Designing an antibody against AlpA

The target is prophage CP4-57 regulatory protein (AlpA) from Caballeronia arationis.

Target sequence, whose residues appear without a prefix: MSEQIEAKRGPGRPRNIQEPDLPAEAVKPLRVININGIASKIGRSRTTARRLANSDPDFPTSFKLVGNEAWLEEDFDAYLRMKARRAQEAKRAKREGADDAA

Starting antibody Fv, numbered sequentially along the heavy (H:) and light (L:) chains: VH: EVKLDETGGGLVQPGRPMKLSCVASGFFFNFHIMNWVRQSPEKGLEWVAQIQTKSLGGETYYSDSVKGRFTISRDDSKSSVYLQMNNLRAEDMGIYYCTSQKNSRFYWGQGTLVTVSA VL: DVVMTQTPLSLPVSLGDQASISCRSSQSLLLKDGINYLHWYLQKPGQSPKLLIYKADERASGVPDRFSGSGSGTDFTLKISRVEAEDLGVYFCSQDYQLPITFGGGTKLEIK

The predicted pose of the binder on its target:
Amino acid sequence: MSEQIEAKRGPGRPRNIQEPDLPAEAVKPLRVININGIASKIGRSRTTARRLANSDPDFPTSFKLVGNEAWLEEDFDAYLRMKARRAQEAKRAKREGADDAA
Amino acid sequence: EVKLDETGGGLVQPGRPMKLSCVASGFFFNFHIMNWVRQSPEKGLEWVAQIQTKSLGGETYYSDSVKGRFTISRDDSKSSVYLQMNNLRAEDMGIYYCTSQKNSRFYWGQGTLVTVSA
Amino acid sequence: DVVMTQTPLSLPVSLGDQASISCRSSQSLLLKDGINYLHWYLQKPGQSPKLLIYKADERASGVPDRFSGSGSGTDFTLKISRVEAEDLGVYFCSQDYQLPITFGGGTKLEIK
């Protein structure tokens, strides 16, 4: 089990990443999700999830983690909230007759 | 439509500094890794610098040829990335492109020309 | 650094011909998740590079299906089934498997 995201410096350890000089209340655990996890969260196939990740310029960037493509889960969740918000705004604009929403 | 607009290029004497700017639109800038890539007839396309998303720590990376002289930075509130170039040399001459990078997809600006006159 | 070698450097064709461009990397670009971090760009005169194919075989939005990418690991090919005038320019392969990001030297597609 790798408890550690690969650090640029990499001295000692413990629990994963060396704690930075941030206030304690600012430190939040990071969760990582791969393409299968994204597919599961949206209820679609891996192929559909891959297409979404590749085609949407608003989709969060990936990074390579231990030889695999990964995302921060909080970025993906923020992306989902942003998409839901935009969809509701588009429905409201269409109902009000605003044809310039493109 | 993704757009990237570079500014700040021009003529500069060797040893002098120059700062490039790039303003992005058409995508959520915070989720994109930003790079500078330059192009010259002599070396072709050459990656210069990268800055990671803030959510992934905002780390900066540089090619060996510019390390110690160039600094990349980003301002997410302005959807902008910058390249501070110090101690410019003749080999730094070329067209500098701002690129945004998402999942191995690169979006490119039009480029800004940097000329270093010996 | 990953060295990217393109061949040929110049590729003269007649319109309607098939064209094939090769890119070889000095190390494998295949990650264990099955993704090849190899991409193809077209740069037309006076323009910046534009993405054609990403991750070896996926067409970017708006790219015609006469463009196709294939290959894995260290050997990659871009094919154009029927060259049109708008396809002329310089083609580059690139890898973002690791930093530094590196590019091939380019292949100029031009009319005989």

All structures and outcomes here are computed rather than measured, and real binding may differ.

1. H:S55 hydrogen-bonds to D75 on a target helix. Can H:S55→L be regarded as beneficial for engaging the target? No, it is predicted to be detrimental, and the complex cannot be placed with confidence. Leucine has no hydroxyl to offer the aspartate, which may explain the loss.

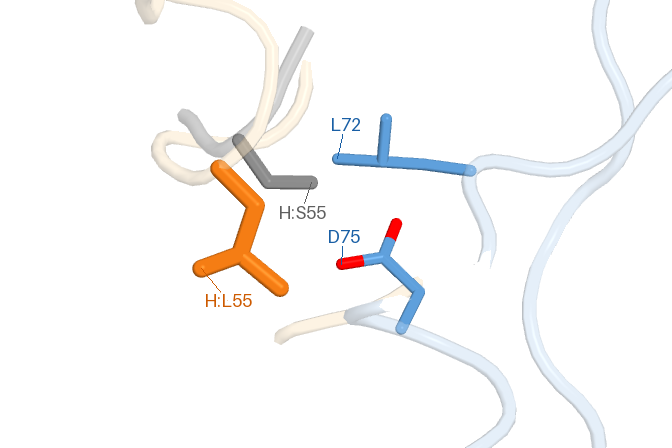
H:S55→L beside L72 and D75, with the old side chain gray, the new one orange and target residues blue. The close-ups each come from a single predicted structure, whose polar contacts are dashed; the text follows the consensus of the predictions, so the two can differ.

2. L:L31 rests against K64, G67 and N68, while L:Y97 grazes K64. Would L:L31→I with L:Y97→W strengthen the binder's grip? No, the predicted grip weakens, and no reliable arrangement emerges. The larger tryptophan may be hard to fit near K64, but this variant cannot separate the two replacements.

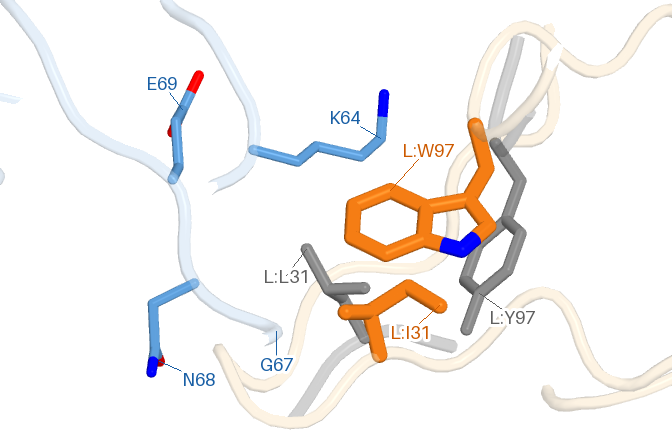
L:L31→I and L:Y97→W laid onto the earlier pose, near K64, G67, N68 and E69.

3. H:R105 lies against N54 and hydrogen-bonds to its backbone, and L:Y37 contacts K64. Is it correct that H:R105→S with L:Y37→W outperforms the starting design? Correct; it is predicted to bind better, and both replacements are kept. The serine only brushes N54, while the tryptophan reaches both K64 and E69. A broader ring or one less positive charge could be responsible.

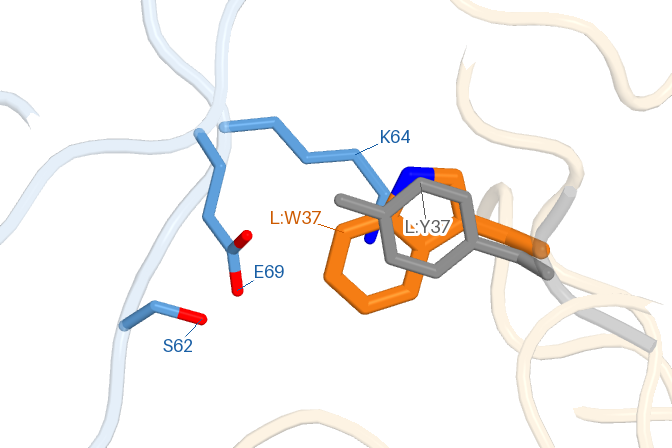
L:Y37→W with target residues S62, K64 and E69.

4. In the third heavy-chain binding loop, H:K102 hydrogen-bonds to the backbone of A53, N54 and D56 and touches P57 and F59. H:S104 skims N54, and L:W37 meets K64 and E69. Can H:K102→I, H:S104→Y and L:W37→H together be considered beneficial? No, they are predicted to be highly detrimental, leaving the binding geometry uncertain. Isoleucine cannot make lysine's side-chain hydrogen bonds, though either ring replacement could also contribute.

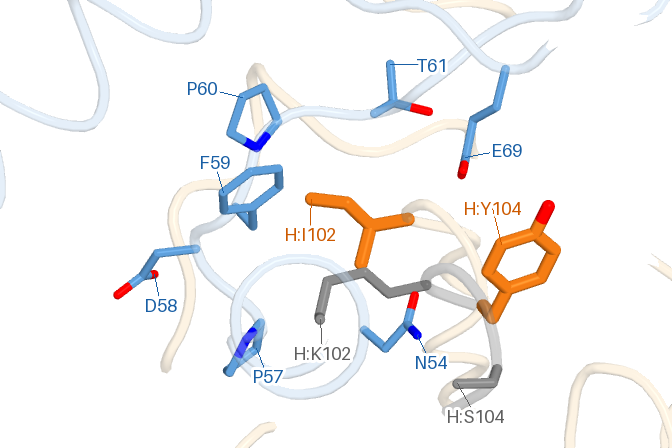
H:K102→I and H:S104→Y near N54, P57, F59 and E69.

5. H:K102 still holds the target backbone, with H:S104 at the edge of N54. Would H:K102→R with H:S104→W tighten the grip? No, predicted binding is far weaker, with no dependable placement of the antibody. Arginine preserves the charge, so the trouble may be fitting two bulkier side chains into this loop.

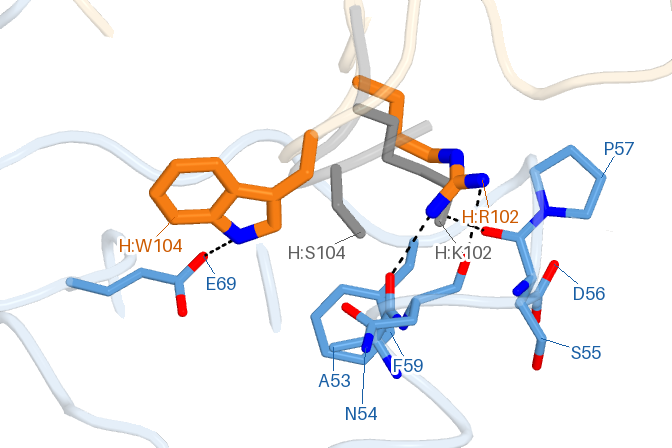
H:K102→R and H:S104→W near A53, N54, D56, P57 and F59.

6. N54 touches the framework residue L:Y54, as well as accepting a backbone hydrogen bond from H:K102. Does H:K102→N with L:Y54→F outperform the best design so far? It does in the prediction, and both replacements carry forward. The antibody shifts, and H:N102 bonds to the backbone of D56, P57 and F59 while touching T61. L:F54 stays against N54, and H:S105 meets P57 as H:V2 and H:F27 leave it. Asparagine's short amide plausibly suits the backbone of this target loop, although the pair changed together.

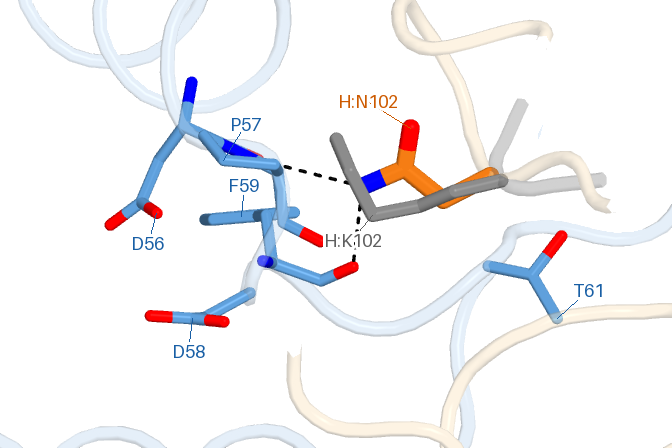
H:K102→N near D56, P57, F59 and T61, with the old binder laid onto the new pose.

7. H:E59 has no consistent target contact, whereas L:L31 touches K64, G67 and N68. Can H:E59→H with L:L31→G be regarded as beneficial? No, the pair is predicted to be inconsequential and is not kept. The histidine finds no stable partner, and the glycine just grazes G67. As the antibody shifts, H:N103 and L:D33 gain hydrogen bonds to A53 and N68 respectively, and the backbone of L:Y97 takes over a bond to K64 from L:D96. These adjustments may offset the missing leucine.

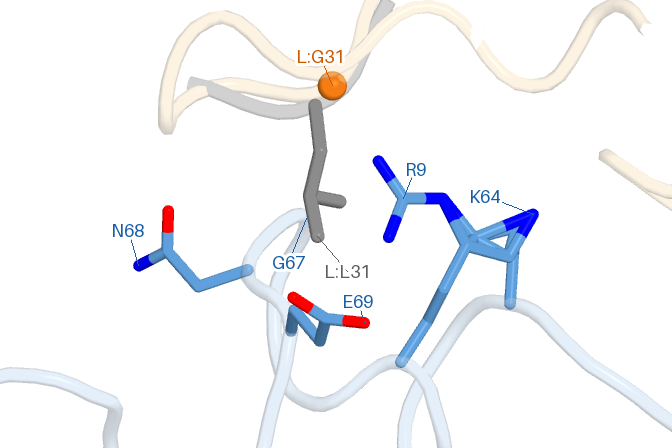
L:L31→G with target residues K64, G67, N68 and E69.

8. H:S105 touches P57, L:W37 spans K64 and E69, and L:F54 meets N54. Would the reversions H:S105→R, L:W37→Y and L:F54→Y strengthen the grip? No, predicted binding stays roughly where it was, so they are not adopted. The pose shifts and all three recover their original contacts. This variant differs from the start only by H:K102→N, which suggests that the asparagine can supply most of the gain so far by itself.

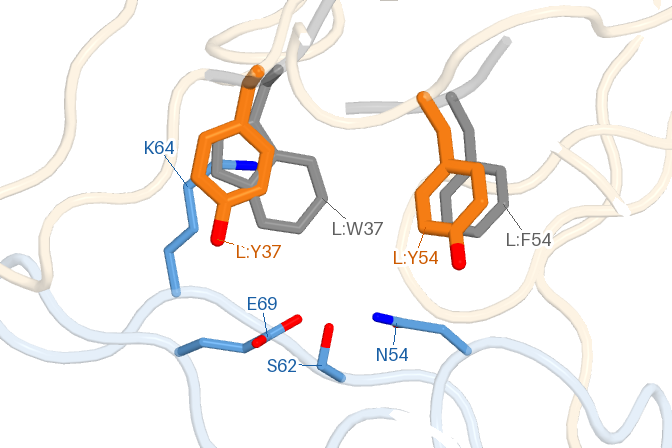
L:W37→Y and L:F54→Y near N54, S62, K64 and E69.

9. H:S55 bonds to D75, L:Y97 lightly touches K64, and L:P100 has no lasting contact. Is it correct that H:S55→P, L:Y97→F and L:P100→K together outperform the best design so far? Incorrect; the variant is predicted to underperform. In a shifted pose, the new proline touches D75 without a hydrogen bond, and the other two positions gain nothing. Losing the serine hydroxyl is a plausible cause, as in variant 1, but is not isolated here.

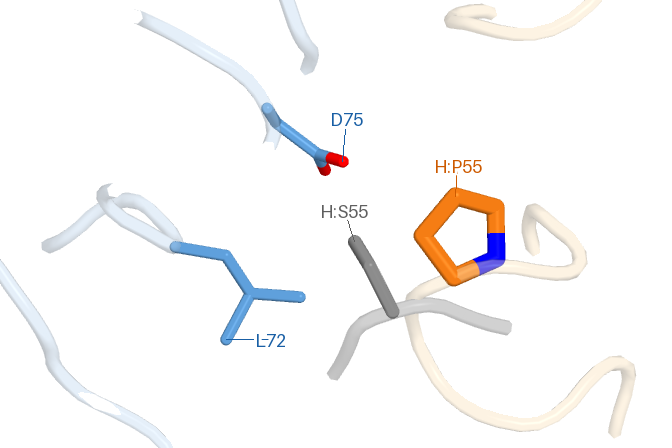
H:S55→P with target residues L72 and D75.

10. H:F31 nestles among F59, P60, D75 and Y79, and its backbone pairs with that of T61. Can H:F31→S be considered beneficial? No, it is predicted to be strongly detrimental. The backbone bond survives, but the ring's contacts vanish, the antibody moves, and H:N102 loses its bond to D56. Serine is probably too small and polar to cover this largely hydrophobic patch.

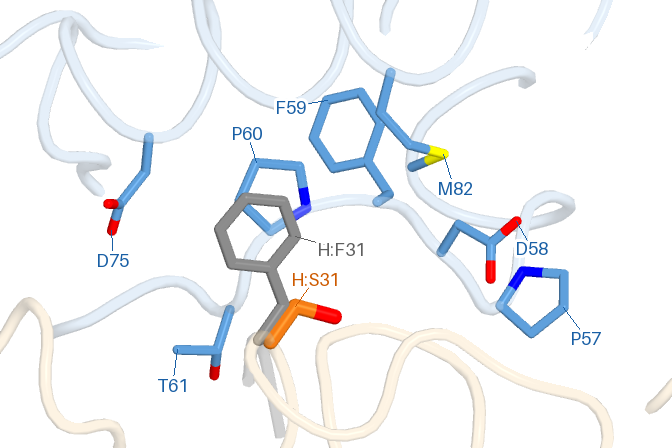
H:F31→S near F59, P60, T61 and D75.

11. H:L56 sits against the hydrophobic F63 and L72, while H:N102 bonds to the backbone of D56, P57 and F59. Would H:L56→Y with H:N102→Y improve the grip? No, the predicted grip is much weaker, and the model cannot settle on a trustworthy complex. Either tyrosine could crowd its site, and the one at H:102 also removes the amide.

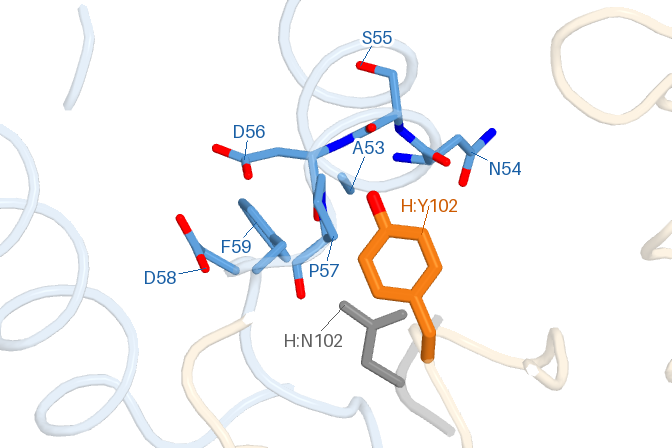
H:N102→Y beside the target stretch from A53 to F59.

12. H:N102 holds the target loop's backbone, and its neighbor H:N103 hydrogen-bonds to S62 and E69 and touches W71. Does H:N102→Q with H:N103→K outperform the best design so far? No, it is predicted to underperform badly, with a pose too uncertain to read contacts from. Both new side chains are polar but longer, suggesting that reach and shape matter here as well as polarity.

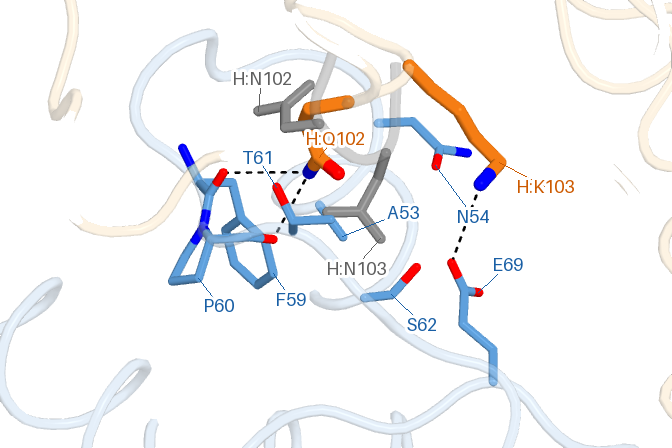
H:N102→Q and H:N103→K near A53, F59, T61, S62 and E69.

13. L:L31 still lies against K64, G67 and N68. Can L:L31→I alone be regarded as beneficial? Yes, it is predicted to help, and it is kept. Isoleucine retains K64 and N68, and the backbone bond to K64 passes from L:D96 to L:Y97. That exchange also occurs in variant 7 without a gain, so the contacts do not fully explain this result. Suspicion for variant 2 now falls on L:Y97→W, although the surrounding design has changed.

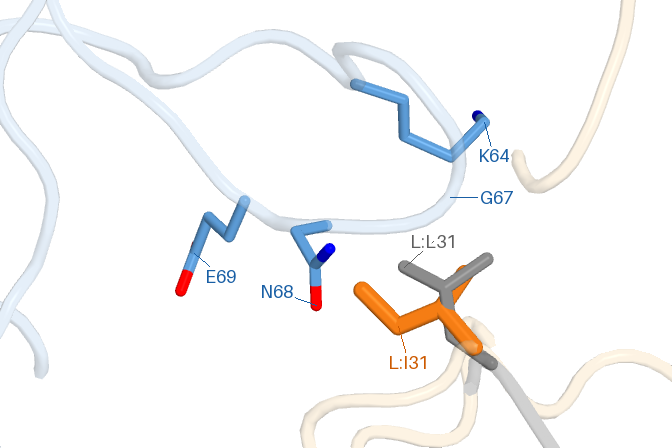
L:L31→I with target residues K64, G67, N68 and E69.

14. H:I33 rests on T61, and L:Q98 has no regular partner on the target. Would H:I33→Y with L:Q98→M strengthen the grip? No, predicted binding falls sharply. In an altered pose, the tyrosine keeps T61, touches G10 and P11, and bonds to the G10 backbone, while the methionine meets G12. These new partners lie in a probably flexible stretch near the target's N terminus, and may be poor compensation for disturbing the main site.

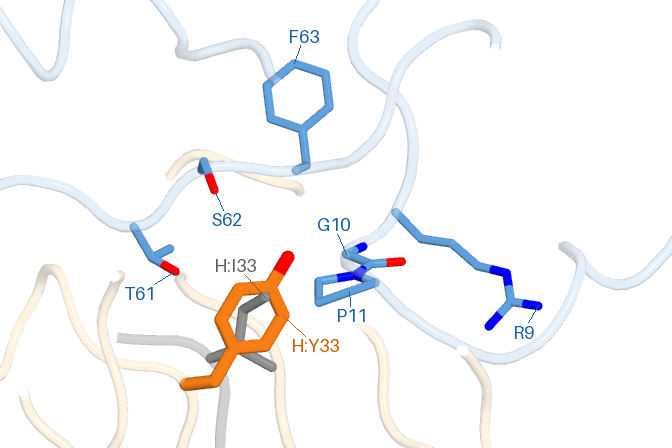
H:I33→Y near G10, P11, T61 and F63.

15. H:S104 now touches N54 and bonds to its backbone, and L:K32 pairs backbone to backbone with G67. L:D33 contacts N68 and bonds to the backbone of E69, close to that residue's like charge. Is it correct that H:S104→G, L:K32→N and L:D33→E together outperform the best design so far? Correct; predicted binding improves, and all three are kept. L:N32 preserves the G67 bond, and L:E33 adds contact with E69 despite their shared charge, as L:I35 eases away from it. The glycine only skims A53 and N54, but in the shifted pose H:N103 bonds to the A53 backbone and H:F27 returns to P57. Glycine may let the loop settle closer, though no single replacement can take the credit.

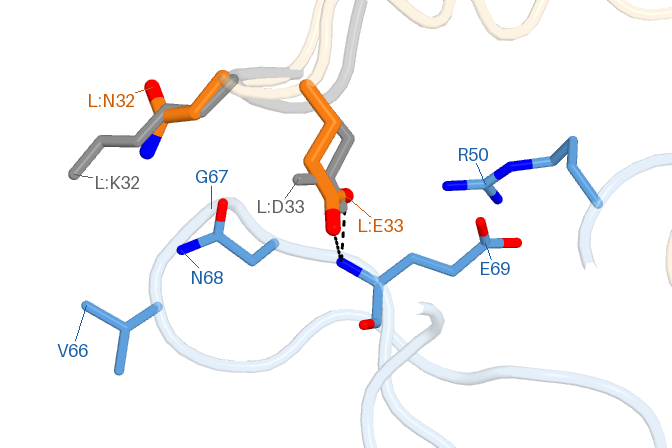
L:K32→N and L:D33→E near V66, G67, N68 and E69.

16. H:F28 lies against D58 and M82, and its backbone bonds to D58. Can H:F28→W be considered beneficial? No, it is predicted to be detrimental. Tryptophan keeps those interactions and adds A78, while H:N103 loses its close packing with A53. The larger ring may disturb the fit elsewhere, but the local contacts offer no clear explanation.

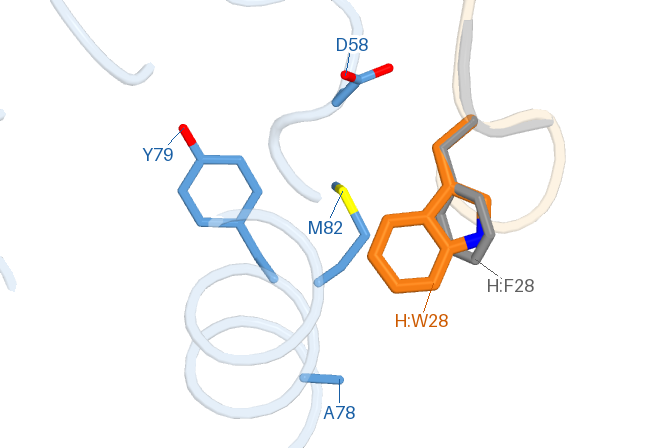
H:F28→W near D58, A78, Y79 and M82, with the old binder laid onto the new pose.

17. H:N103 hydrogen-bonds to A53, P60 and S62 and fits against A53, T61 and W71, while L:I35 only brushes R50 and E69. Would H:N103→K with L:I35→N tighten the grip? No, the predicted grip is far weaker. The lysine makes only glancing contacts, and L:N35 grazes R50. The antibody shifts, gaining some contacts through H:F31 and H:I33 but losing the bonds from H:N102 to D56 and P57. Losing the H:N103 network is the likeliest cause, consistent with variant 12, though neither variant tests it alone.

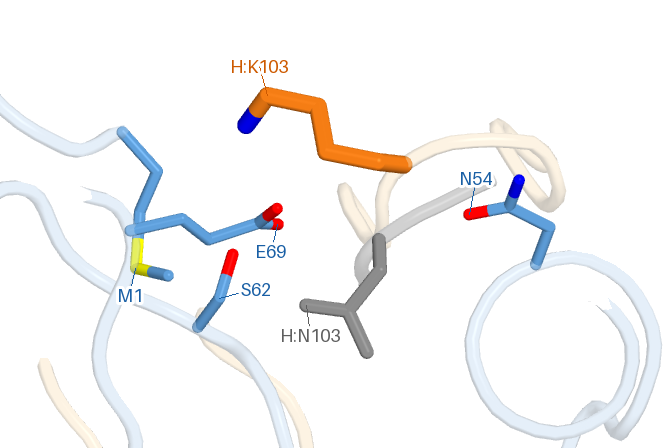
H:N103→K near N54, S62 and E69, with the old binder laid onto the new pose.

The best design overall is variant 15, which has a confidently modelled interface and is predicted to bind far better than the start. It carries H:K102→N, H:S104→G, H:R105→S, L:L31→I, L:K32→N, L:D33→E, L:Y37→W and L:Y54→F.

Final sequence: VH: EVKLDETGGGLVQPGRPMKLSCVASGFFFNFHIMNWVRQSPEKGLEWVAQIQTKSLGGETYYSDSVKGRFTISRDDSKSSVYLQMNNLRAEDMGIYYCTSQNNGSFYWGQGTLVTVSA VL: DVVMTQTPLSLPVSLGDQASISCRSSQSLLINEGINWLHWYLQKPGQSPKLLIFKADERASGVPDRFSGSGSGTDFTLKISRVEAEDLGVYFCSQDYQLPITFGGGTKLEIK

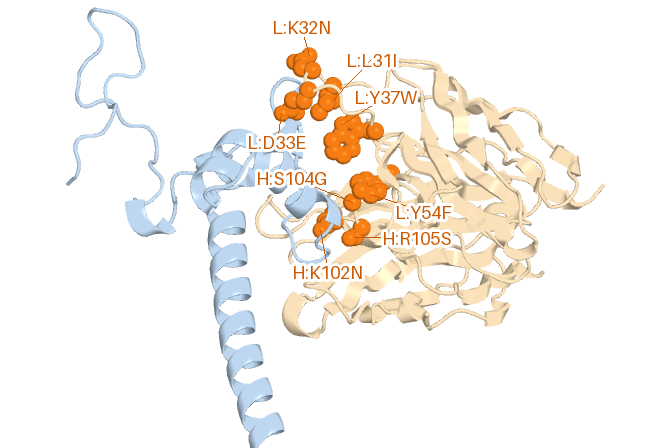
The whole final complex, with the target pale blue, the binder pale orange and side chains that differ from the start as orange spheres.

Against this target, the predictions favor short polar side chains that hydrogen-bond to the backbone between A53 and S62. Asparagines at H:102 and H:103 fill that role, next to a small residue at H:104. The predictions also favor phenylalanine at H:31 for the patch around F59, P60 and Y79, and serine at H:55 for D75. The aliphatic H:I33 and H:L56 appear to suit T61 and the F63/L72 surface respectively, although neither is tested alone.

The light chain holds the stretch from K64 to E69 largely through bonds involving backbone atoms, along with a salt bridge from L:K55 to E69. It accepts several modest replacements, with isoleucine favored over leucine at L:31.

The predictions argue against removing the H:F31 ring or the H:S55 hydroxyl, lengthening the two asparagines, or enlarging H:28, H:33 or H:104, though much of that evidence comes from combined replacements. Extra contacts from a bigger side chain do not reliably improve predicted binding.